# Side-chain preferences of a nanobody against a Curvibacter acyl carrier protein

The starting design is a 125-residue nanobody modelled against the acyl carrier protein of Curvibacter, with its framework and shorter loops on the target's helices and its long CDR3 reaching across an adjoining, largely acidic loop region. All structures and binding outcomes here are predictions, with no affinity measurements behind them.

Target sequence: MNIEHQVQQILIDKFHVDRALIQPGATLQDLGLDSLSLMEFVFALEDAFTVRIPEERVESARERLTLEELCSIIREHVGQHSAA

Starting nanobody sequence: QVQLVESGGGSVQAGGSLRLSCAASGSISSLDVVGWFRQAPGKEREGVAALDIADGSTYYANSVKGRFTVSLDNAKNTVYLQMNSLKPEDTALYYCAALREYRGSSGSGGLKLYWGQGTQVTVSA

Residues are numbered sequentially along each chain, without an antibody numbering scheme. The binder's Val33, Phe37, Leu99, Leu113 and Trp115 cover a hydrophobic patch formed by the target's Leu38, Met39, Val42 and Phe43. Nearby, the binder's Asp32, Arg100, Glu101 and Arg103 form salt bridges with the target's Arg62, Glu55, Arg64 and Glu63, respectively. Each candidate mutates the template, meaning the leading design at that point, and is compared with it.

## 1. Tyr102Asp

With Tyr102Asp in CDR3, the candidate is expected to bind about as well as the template. The tyrosine lies against the target's Glu55 and hydrogen-bonds to the backbone of Pro54 and Glu56, whereas aspartate only grazes Ala61, Glu63 and Leu65. The binder's Leu111 gains contact with the target's Ile53, which may compensate. The template is unchanged.

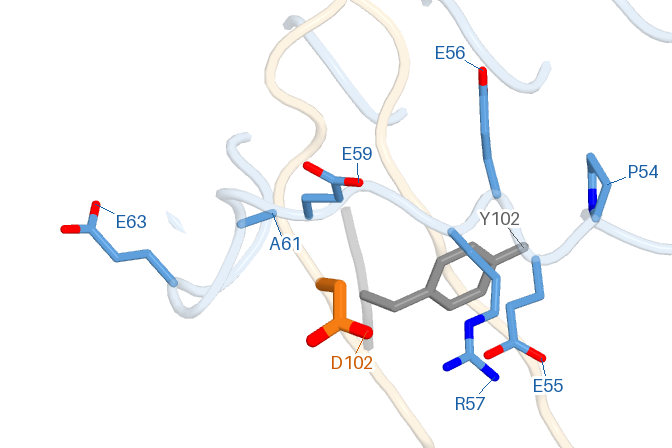
Tyr102Asp near the target's Pro54, Glu55 and Glu56, with the old side chain in gray, the new one in orange and target residues in blue. The close-ups each come from a single predicted structure, whose polar contacts are dashed; the text counts only contacts that most of the models share.

## 2. Tyr102Phe and Leu113Arg

Combining Tyr102Phe and Leu113Arg in CDR3 gives what is expected to be a much weaker binder, and the pair is dropped. No reliable binding arrangement emerges, so new contacts cannot be described. Phenylalanine lacks the tyrosine's hydroxyl, while arginine puts a charge where leucine meets the target's Val42 and Phe43. Either could contribute, although the tolerance of aspartate at 102 argues against an essential hydroxyl.

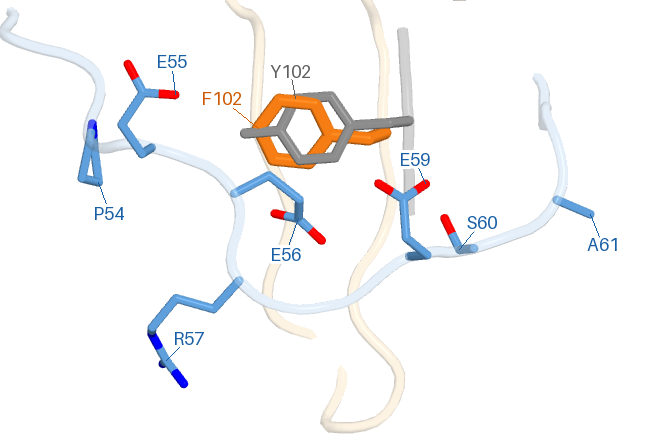
Tyr102Phe beside the target's Pro54, Glu55 and Glu56.

## 3. Tyr114Val

Tyr114Val, late in CDR3, leaves the expected binding essentially unchanged. Tyrosine rests against the target's Glu55 and hydrogen-bonds to it; the shorter valine makes no lasting contact. The binder's Gln1 takes up a hydrogen bond to Glu55, suggesting that this acid can accept other partners. The template keeps tyrosine.

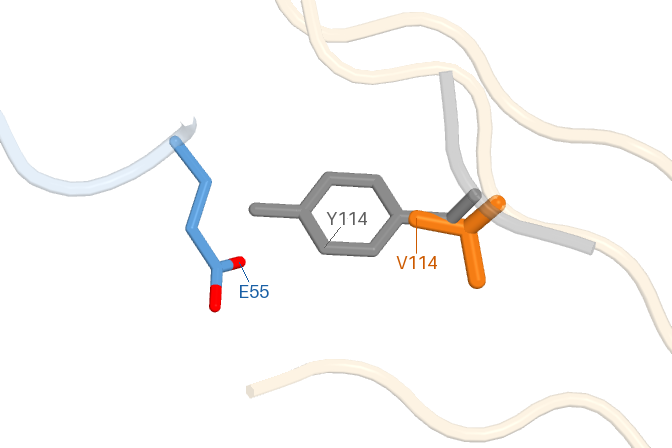
Tyr114Val and the target's Glu55.

## 4. Leu99Asp

A much weaker binder is expected from Leu99Asp in CDR3. Leucine sits against the target's Leu38, Met39 and Val42, and with aspartate the complex cannot be modelled with confidence. Burying a carboxylate here would probably strip it of water without offering a polar partner in return. Leucine stays.

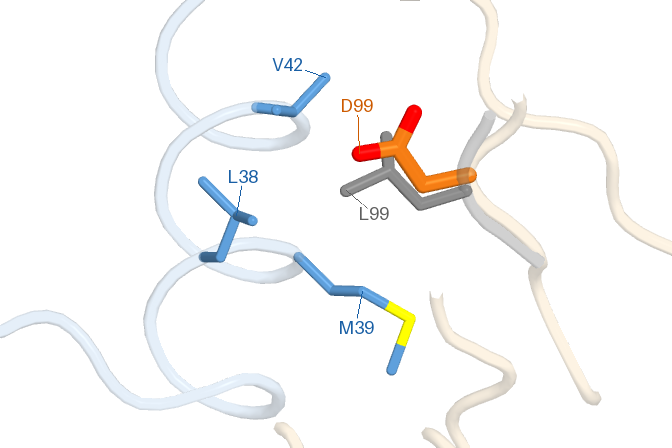
Leu99Asp laid onto the template's pose, with the target's Leu38, Met39 and Val42.

## 5. Ser106Phe

The CDR3 mutation Ser106Phe is expected to make little difference to binding. Serine only brushes the target's Arg57, and phenylalanine finds no consistent partner. A large hydrophobic ring seems to add nothing without a surface to cover, and it is not adopted.

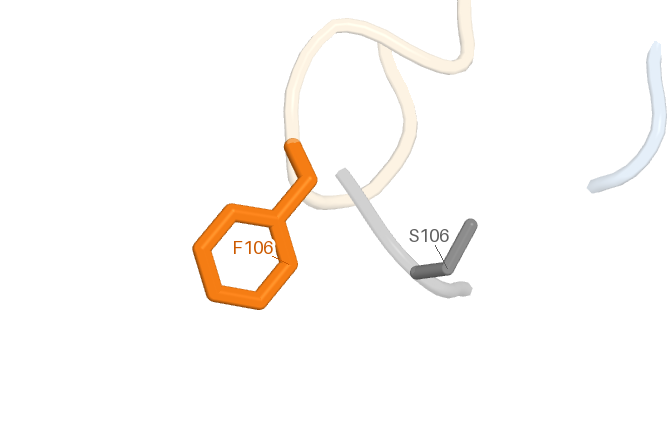
Ser106Phe, with the template laid onto the candidate's pose and no target residue near enough to draw.

## 6. Gly104Val and Ser108Arg

The candidate carrying Gly104Val and Ser108Arg, both in CDR3, is expected to be a stronger binder. Serine 108 has no persistent contact, but arginine forms salt bridges with the target's Glu56 and Glu76. Valine, like the glycine before it, only skims the target around Arg57 and Glu59. Backbone hydrogen bonds also appear from the binder's Ser29 and Leu31 to the target's Arg62, and from its Arg103 to the target's Ser60. Charge complementarity is a plausible explanation, though valine may also restrict the loop, and their shares cannot be separated. Both enter the template.

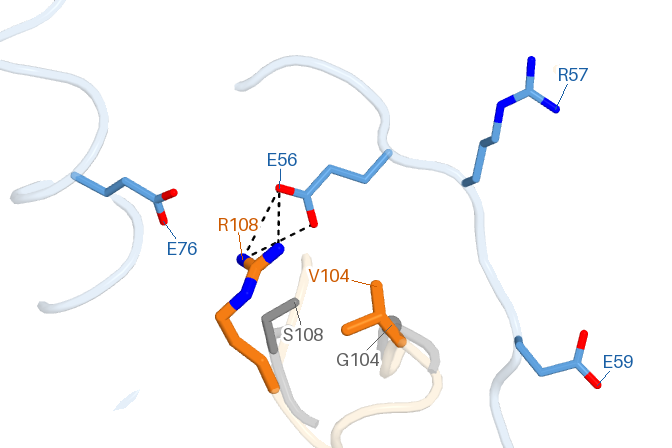
Gly104Val and Ser108Arg with the target's Glu56, Arg57, Glu59 and Glu76.

## 7. Ala97Lys and Arg103Asn

Ala97Lys and Arg103Asn, both in CDR3, are together expected to weaken binding greatly. Alanine is in marginal contact with the target's Met39, while lysine lies against Phe43, bringing a charge to the hydrophobic patch. Asparagine gives up the arginine's salt bridges to the target's Glu63 and Glu69 and makes only a backbone hydrogen bond, to Glu59. The binder's Leu99 also loses the target's Val42. Both mutations are plausible liabilities, and neither is kept.

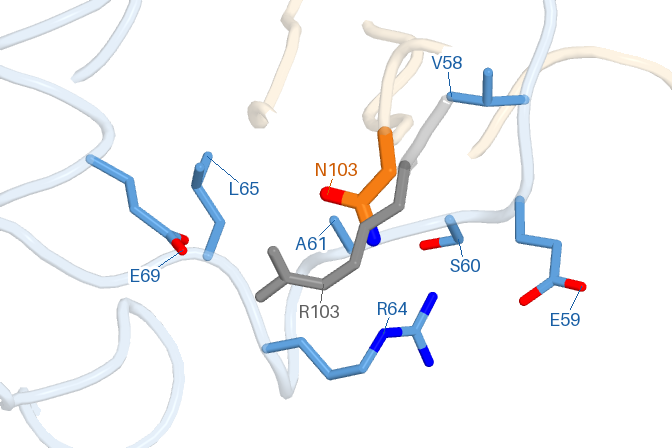
Arg103Asn near the target's Glu59, Ser60 and Glu69.

## 8. Leu31Trp and Leu113Arg

Pairing Leu31Trp in CDR1 with Leu113Arg is expected to produce a far weaker binder, so the template stands. Position 31 loses its backbone hydrogen bond to the target's Arg62. Arginine 113 keeps contact with the target's Phe43 and gains a salt bridge to Glu46, but leaves Met39 and Val42 and approaches the like-charged Arg52. Both candidates containing Leu113Arg fare badly, which casts suspicion on it, although neither isolates it.

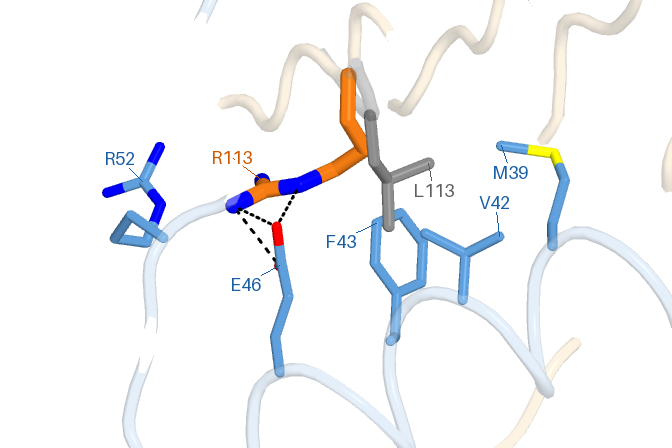
Leu113Arg among the target's Met39, Val42, Phe43, Glu46 and Arg52.

## 9. Val33Ile

Val33Ile in CDR1 is expected to yield a binder of similar strength. Isoleucine preserves the valine's contacts with the target's Ser35 and Met39 and extends to Leu38, while the binder's Leu113 loses Met39. The extra carbon appears to redistribute packing without improving it. Valine remains.

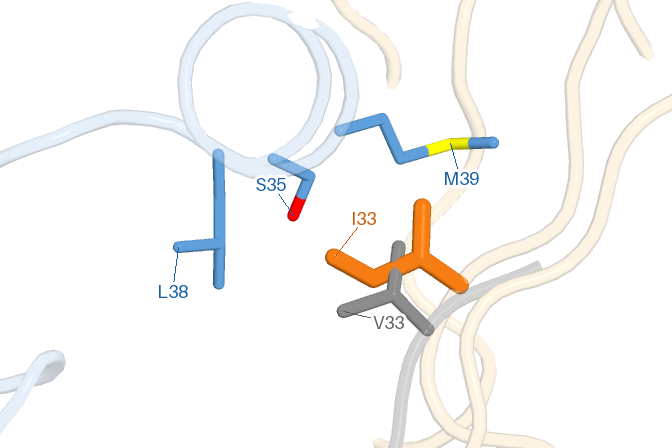
Val33Ile against the target's Ser35, Leu38 and Met39.

## 10. Ser29Gln and Arg108Asp

With Ser29Gln in CDR1 and Arg108Asp in CDR3, the candidate is expected to be a weaker binder and is set aside. Neither new residue holds a contact. The salt bridges from 108 to the target's Glu56 and Glu76 disappear, as do the backbone hydrogen bonds from the binder's positions 29 and 31 to the target's Arg62. Reversing a charge beside glutamates is a likely cost, but the glutamine may contribute too.

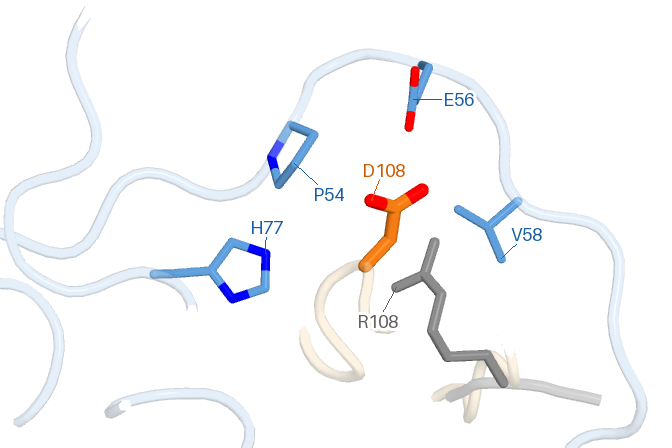
Arg108Asp near the target's Pro54, Glu56, Val58 and His77, with the template laid onto the candidate's pose.

## 11. Ala98Tyr

Ala98Tyr, near the base of CDR3, is expected to make the nanobody a weaker binder. Both residues only graze the target's Met39, so the direct contact explains little. Elsewhere, hydrogen bonds are lost from the binder's Ser29 and Leu31 to the target's Arg62, and from its Tyr102 to the Glu56 backbone. The bulky ring may displace neighbouring loops, and alanine is retained.

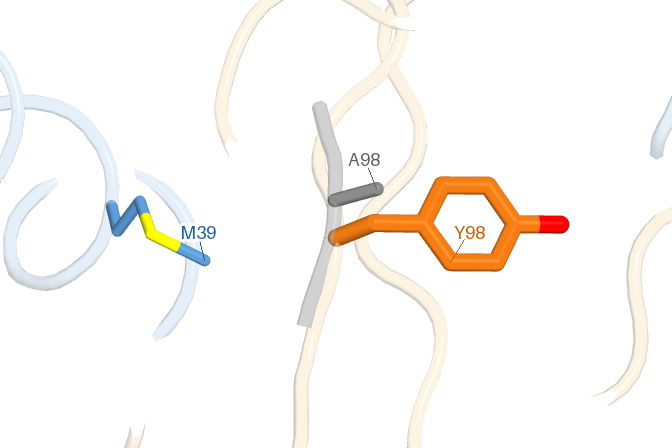
Ala98Tyr beside the target's Met39.

## 12. Leu111Ile

A stronger binder is expected from Leu111Ile in CDR3. Leucine contacts the target's Val42 and Leu65; isoleucine keeps Leu65 and exchanges Val42 for Ile53. Because these side chains are isomers, the gain probably reflects shape, with branching nearer the backbone suiting this hydrophobic site. The mutation joins the template.

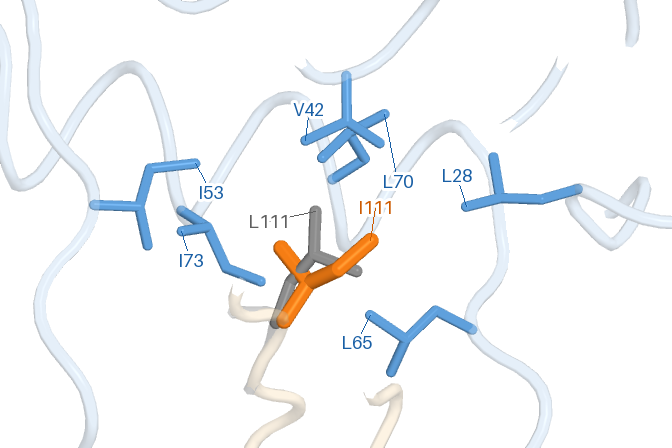
Leu111Ile among the target's Val42, Ile53, Leu65, Leu70 and Ile73.

## 13. Ser30Lys

Expected binding holds roughly steady with Ser30Lys in CDR1. Serine lightly touches the target's Ala61 and Arg62, and lysine only Arg62. The binder's Asp32 gains a salt bridge to Arg62, while its Glu101 and Arg103 lose backbone hydrogen bonds to the target. These shifts may cancel, and the mutation is not carried forward.

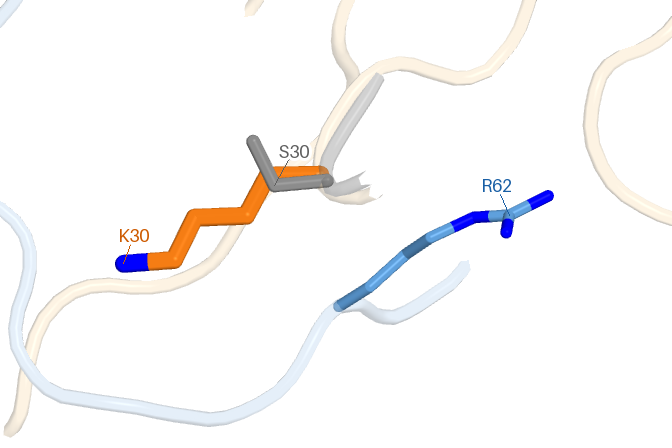
Ser30Lys next to the target's Arg62.

## 14. Leu31Met

Leu31Met in CDR1 is expected to be neither a stronger nor a weaker binder. The hydrogen bond to the target's Arg62 comes from the backbone and survives the exchange. A flexible side chain of similar size seems to leave that backbone in place, which the bulkier tryptophan may not. The template keeps leucine.

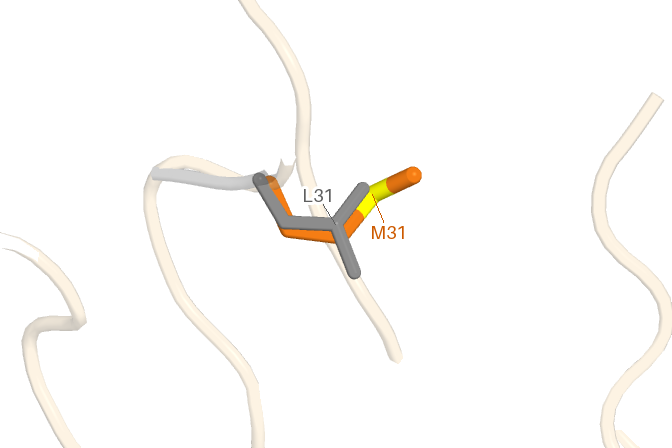
Leu31Met, with no target residue close enough to be drawn.

## 15. Leu99Arg

The Leu99Arg candidate is expected to be a much weaker binder and is discarded. Arginine still touches the target's Met39, but abandons Leu38 and Val42 and comes close to the positively charged Arg64. The binder's Ala50 and Asp52 also lose their hold on the target's Ser35. Since aspartate is likewise very costly, this position appears to need hydrophobic packing and to tolerate neither charge.

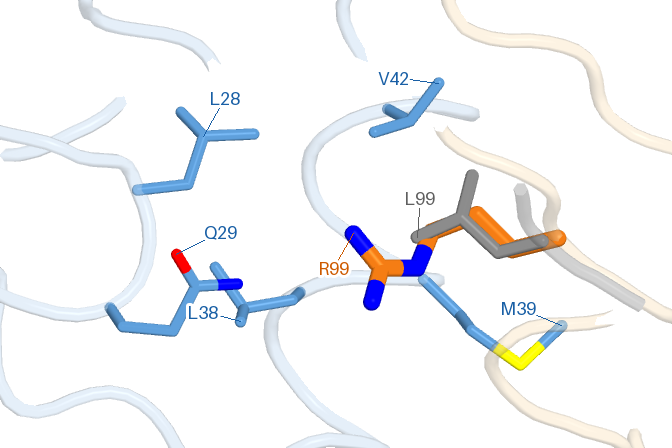
Leu99Arg with the target's Leu28, Leu38, Met39 and Val42.

## 16. Ser29Glu

No appreciable change in binding is expected from Ser29Glu in CDR1. Glutamate keeps the serine's backbone hydrogen bond to the target's Arg62 but forms no salt bridge with it. Proximity to an opposite charge is apparently not enough, and serine stays.

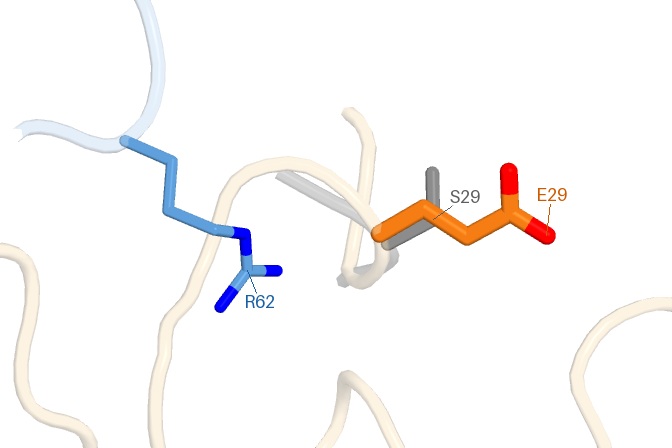
Ser29Glu near the target's Arg62.

## 17. Ile53Gln and Tyr102His

Together, Ile53Gln in CDR2 and Tyr102His in CDR3 give a binder expected to be on a par with the template. Position 53 loses only a faint contact with the target's Arg62. Histidine keeps the tyrosine's contact with the target's Val58 but lets go of Glu56. The binder's Asp32 gains a salt bridge to Arg62, perhaps offsetting the backbone hydrogen bonds lost there. Neither mutation is adopted.

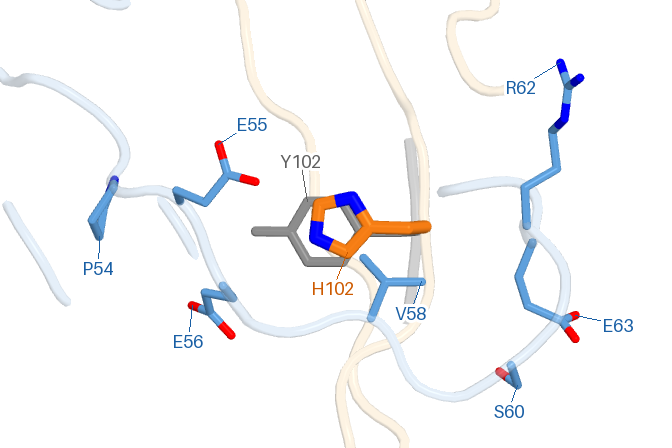
Tyr102His near the target's Glu56, Val58 and Ser60.

## 18. Gly109Pro

Gly109Pro in CDR3 is expected to be a much stronger binder. Glycine scarcely reaches the target's Leu65 and Ile73, whereas the proline ring rests against both and against Glu69. The binder's Arg100 and Tyr102 gain contacts with the target's Ser60, and its Asp32 pairs with Arg62, although its Glu101 gives up some contacts. Proline probably both covers hydrophobic surface and reduces the flexibility the loop must surrender on binding. This candidate becomes the template.

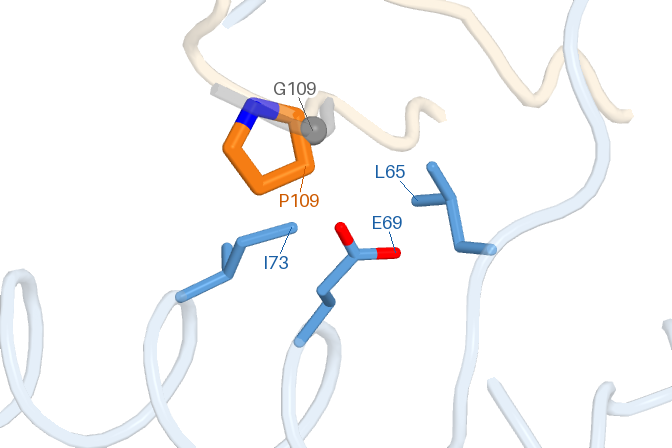
Gly109Pro against the target's Leu65, Glu69 and Ile73.

## 19. Tyr102Trp

With Tyr102Trp, a far weaker binder is expected, and tyrosine is retained. Tryptophan still lies against the target's Glu56 and Ser60 but lacks the hydrogen bond to the Glu56 backbone. The binder's Arg100 loses its salt bridge to the target's Glu55, and its Val104 loses Glu56 and Ser60. Aspartate and histidine forgo the same hydrogen bond without evident cost in earlier templates, so disturbance of the loop by the larger ring is the likelier explanation.

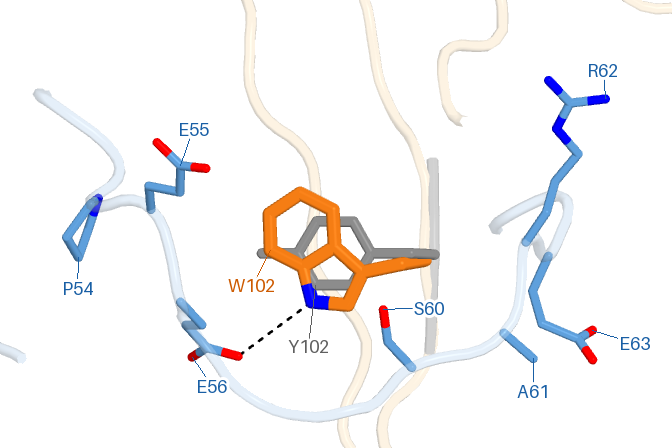
Tyr102Trp beside the target's Glu55, Glu56 and Ser60.

## The resulting design and the target's preferences

The best design overall carries Gly104Val, Ser108Arg, Gly109Pro and Leu111Ile. It has a confidently modelled interface and is expected to be a much stronger binder than the starting nanobody.

Final nanobody sequence: QVQLVESGGGSVQAGGSLRLSCAASGSISSLDVVGWFRQAPGKEREGVAALDIADGSTYYANSVKGRFTVSLDNAKNTVYLQMNSLKPEDTALYYCAALREYRVSSGRPGIKLYWGQGTQVTVSA

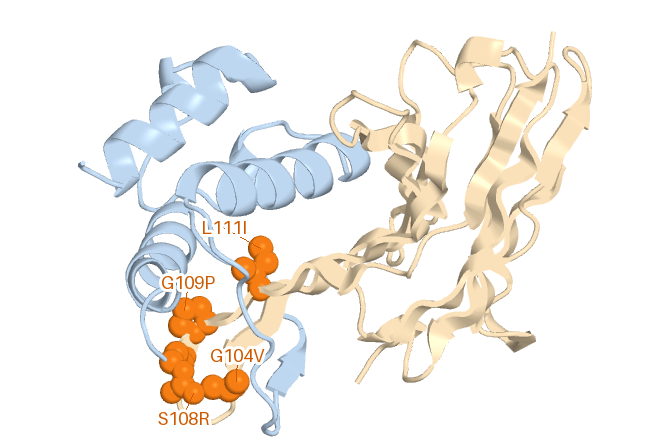
The final complex, with the target in pale blue, the binder in pale orange and side chains that differ from the start as orange spheres.

The predictions favor a hydrophobic centre, with the binder's Leu99, Leu113 and valine or isoleucine at 33 covering the target's Leu38, Met39, Val42 and Phe43, flanked by framework residues Phe37 and Trp115. They also favor compact nonpolar residues on the neighbouring surface, where the binder's Pro109 meets the target's Leu65 and Ile73, and its Ile111 meets Ile53, Leu70 and Ile73.

Around these patches, the favored design matches charges: the binder's Arg100, Arg103 and Arg108 face the target's Glu55, Glu63, Glu69 and Glu56, while its Asp32 and Glu101 face Arg62 and Arg64. Support for the arginines at 103 and 108, as for Val104, comes from paired mutations. Binder positions 29, 30, 31, 106 and 114 accept some substitutions without predicted gain.

The predictions argue most clearly against either charge at binder position 99, tyrosine at 98 and tryptophan at 102. With less certainty, they also discourage positive charge at 97 or 113, tryptophan at 31, loss of the arginine at 103 and an acid at 108.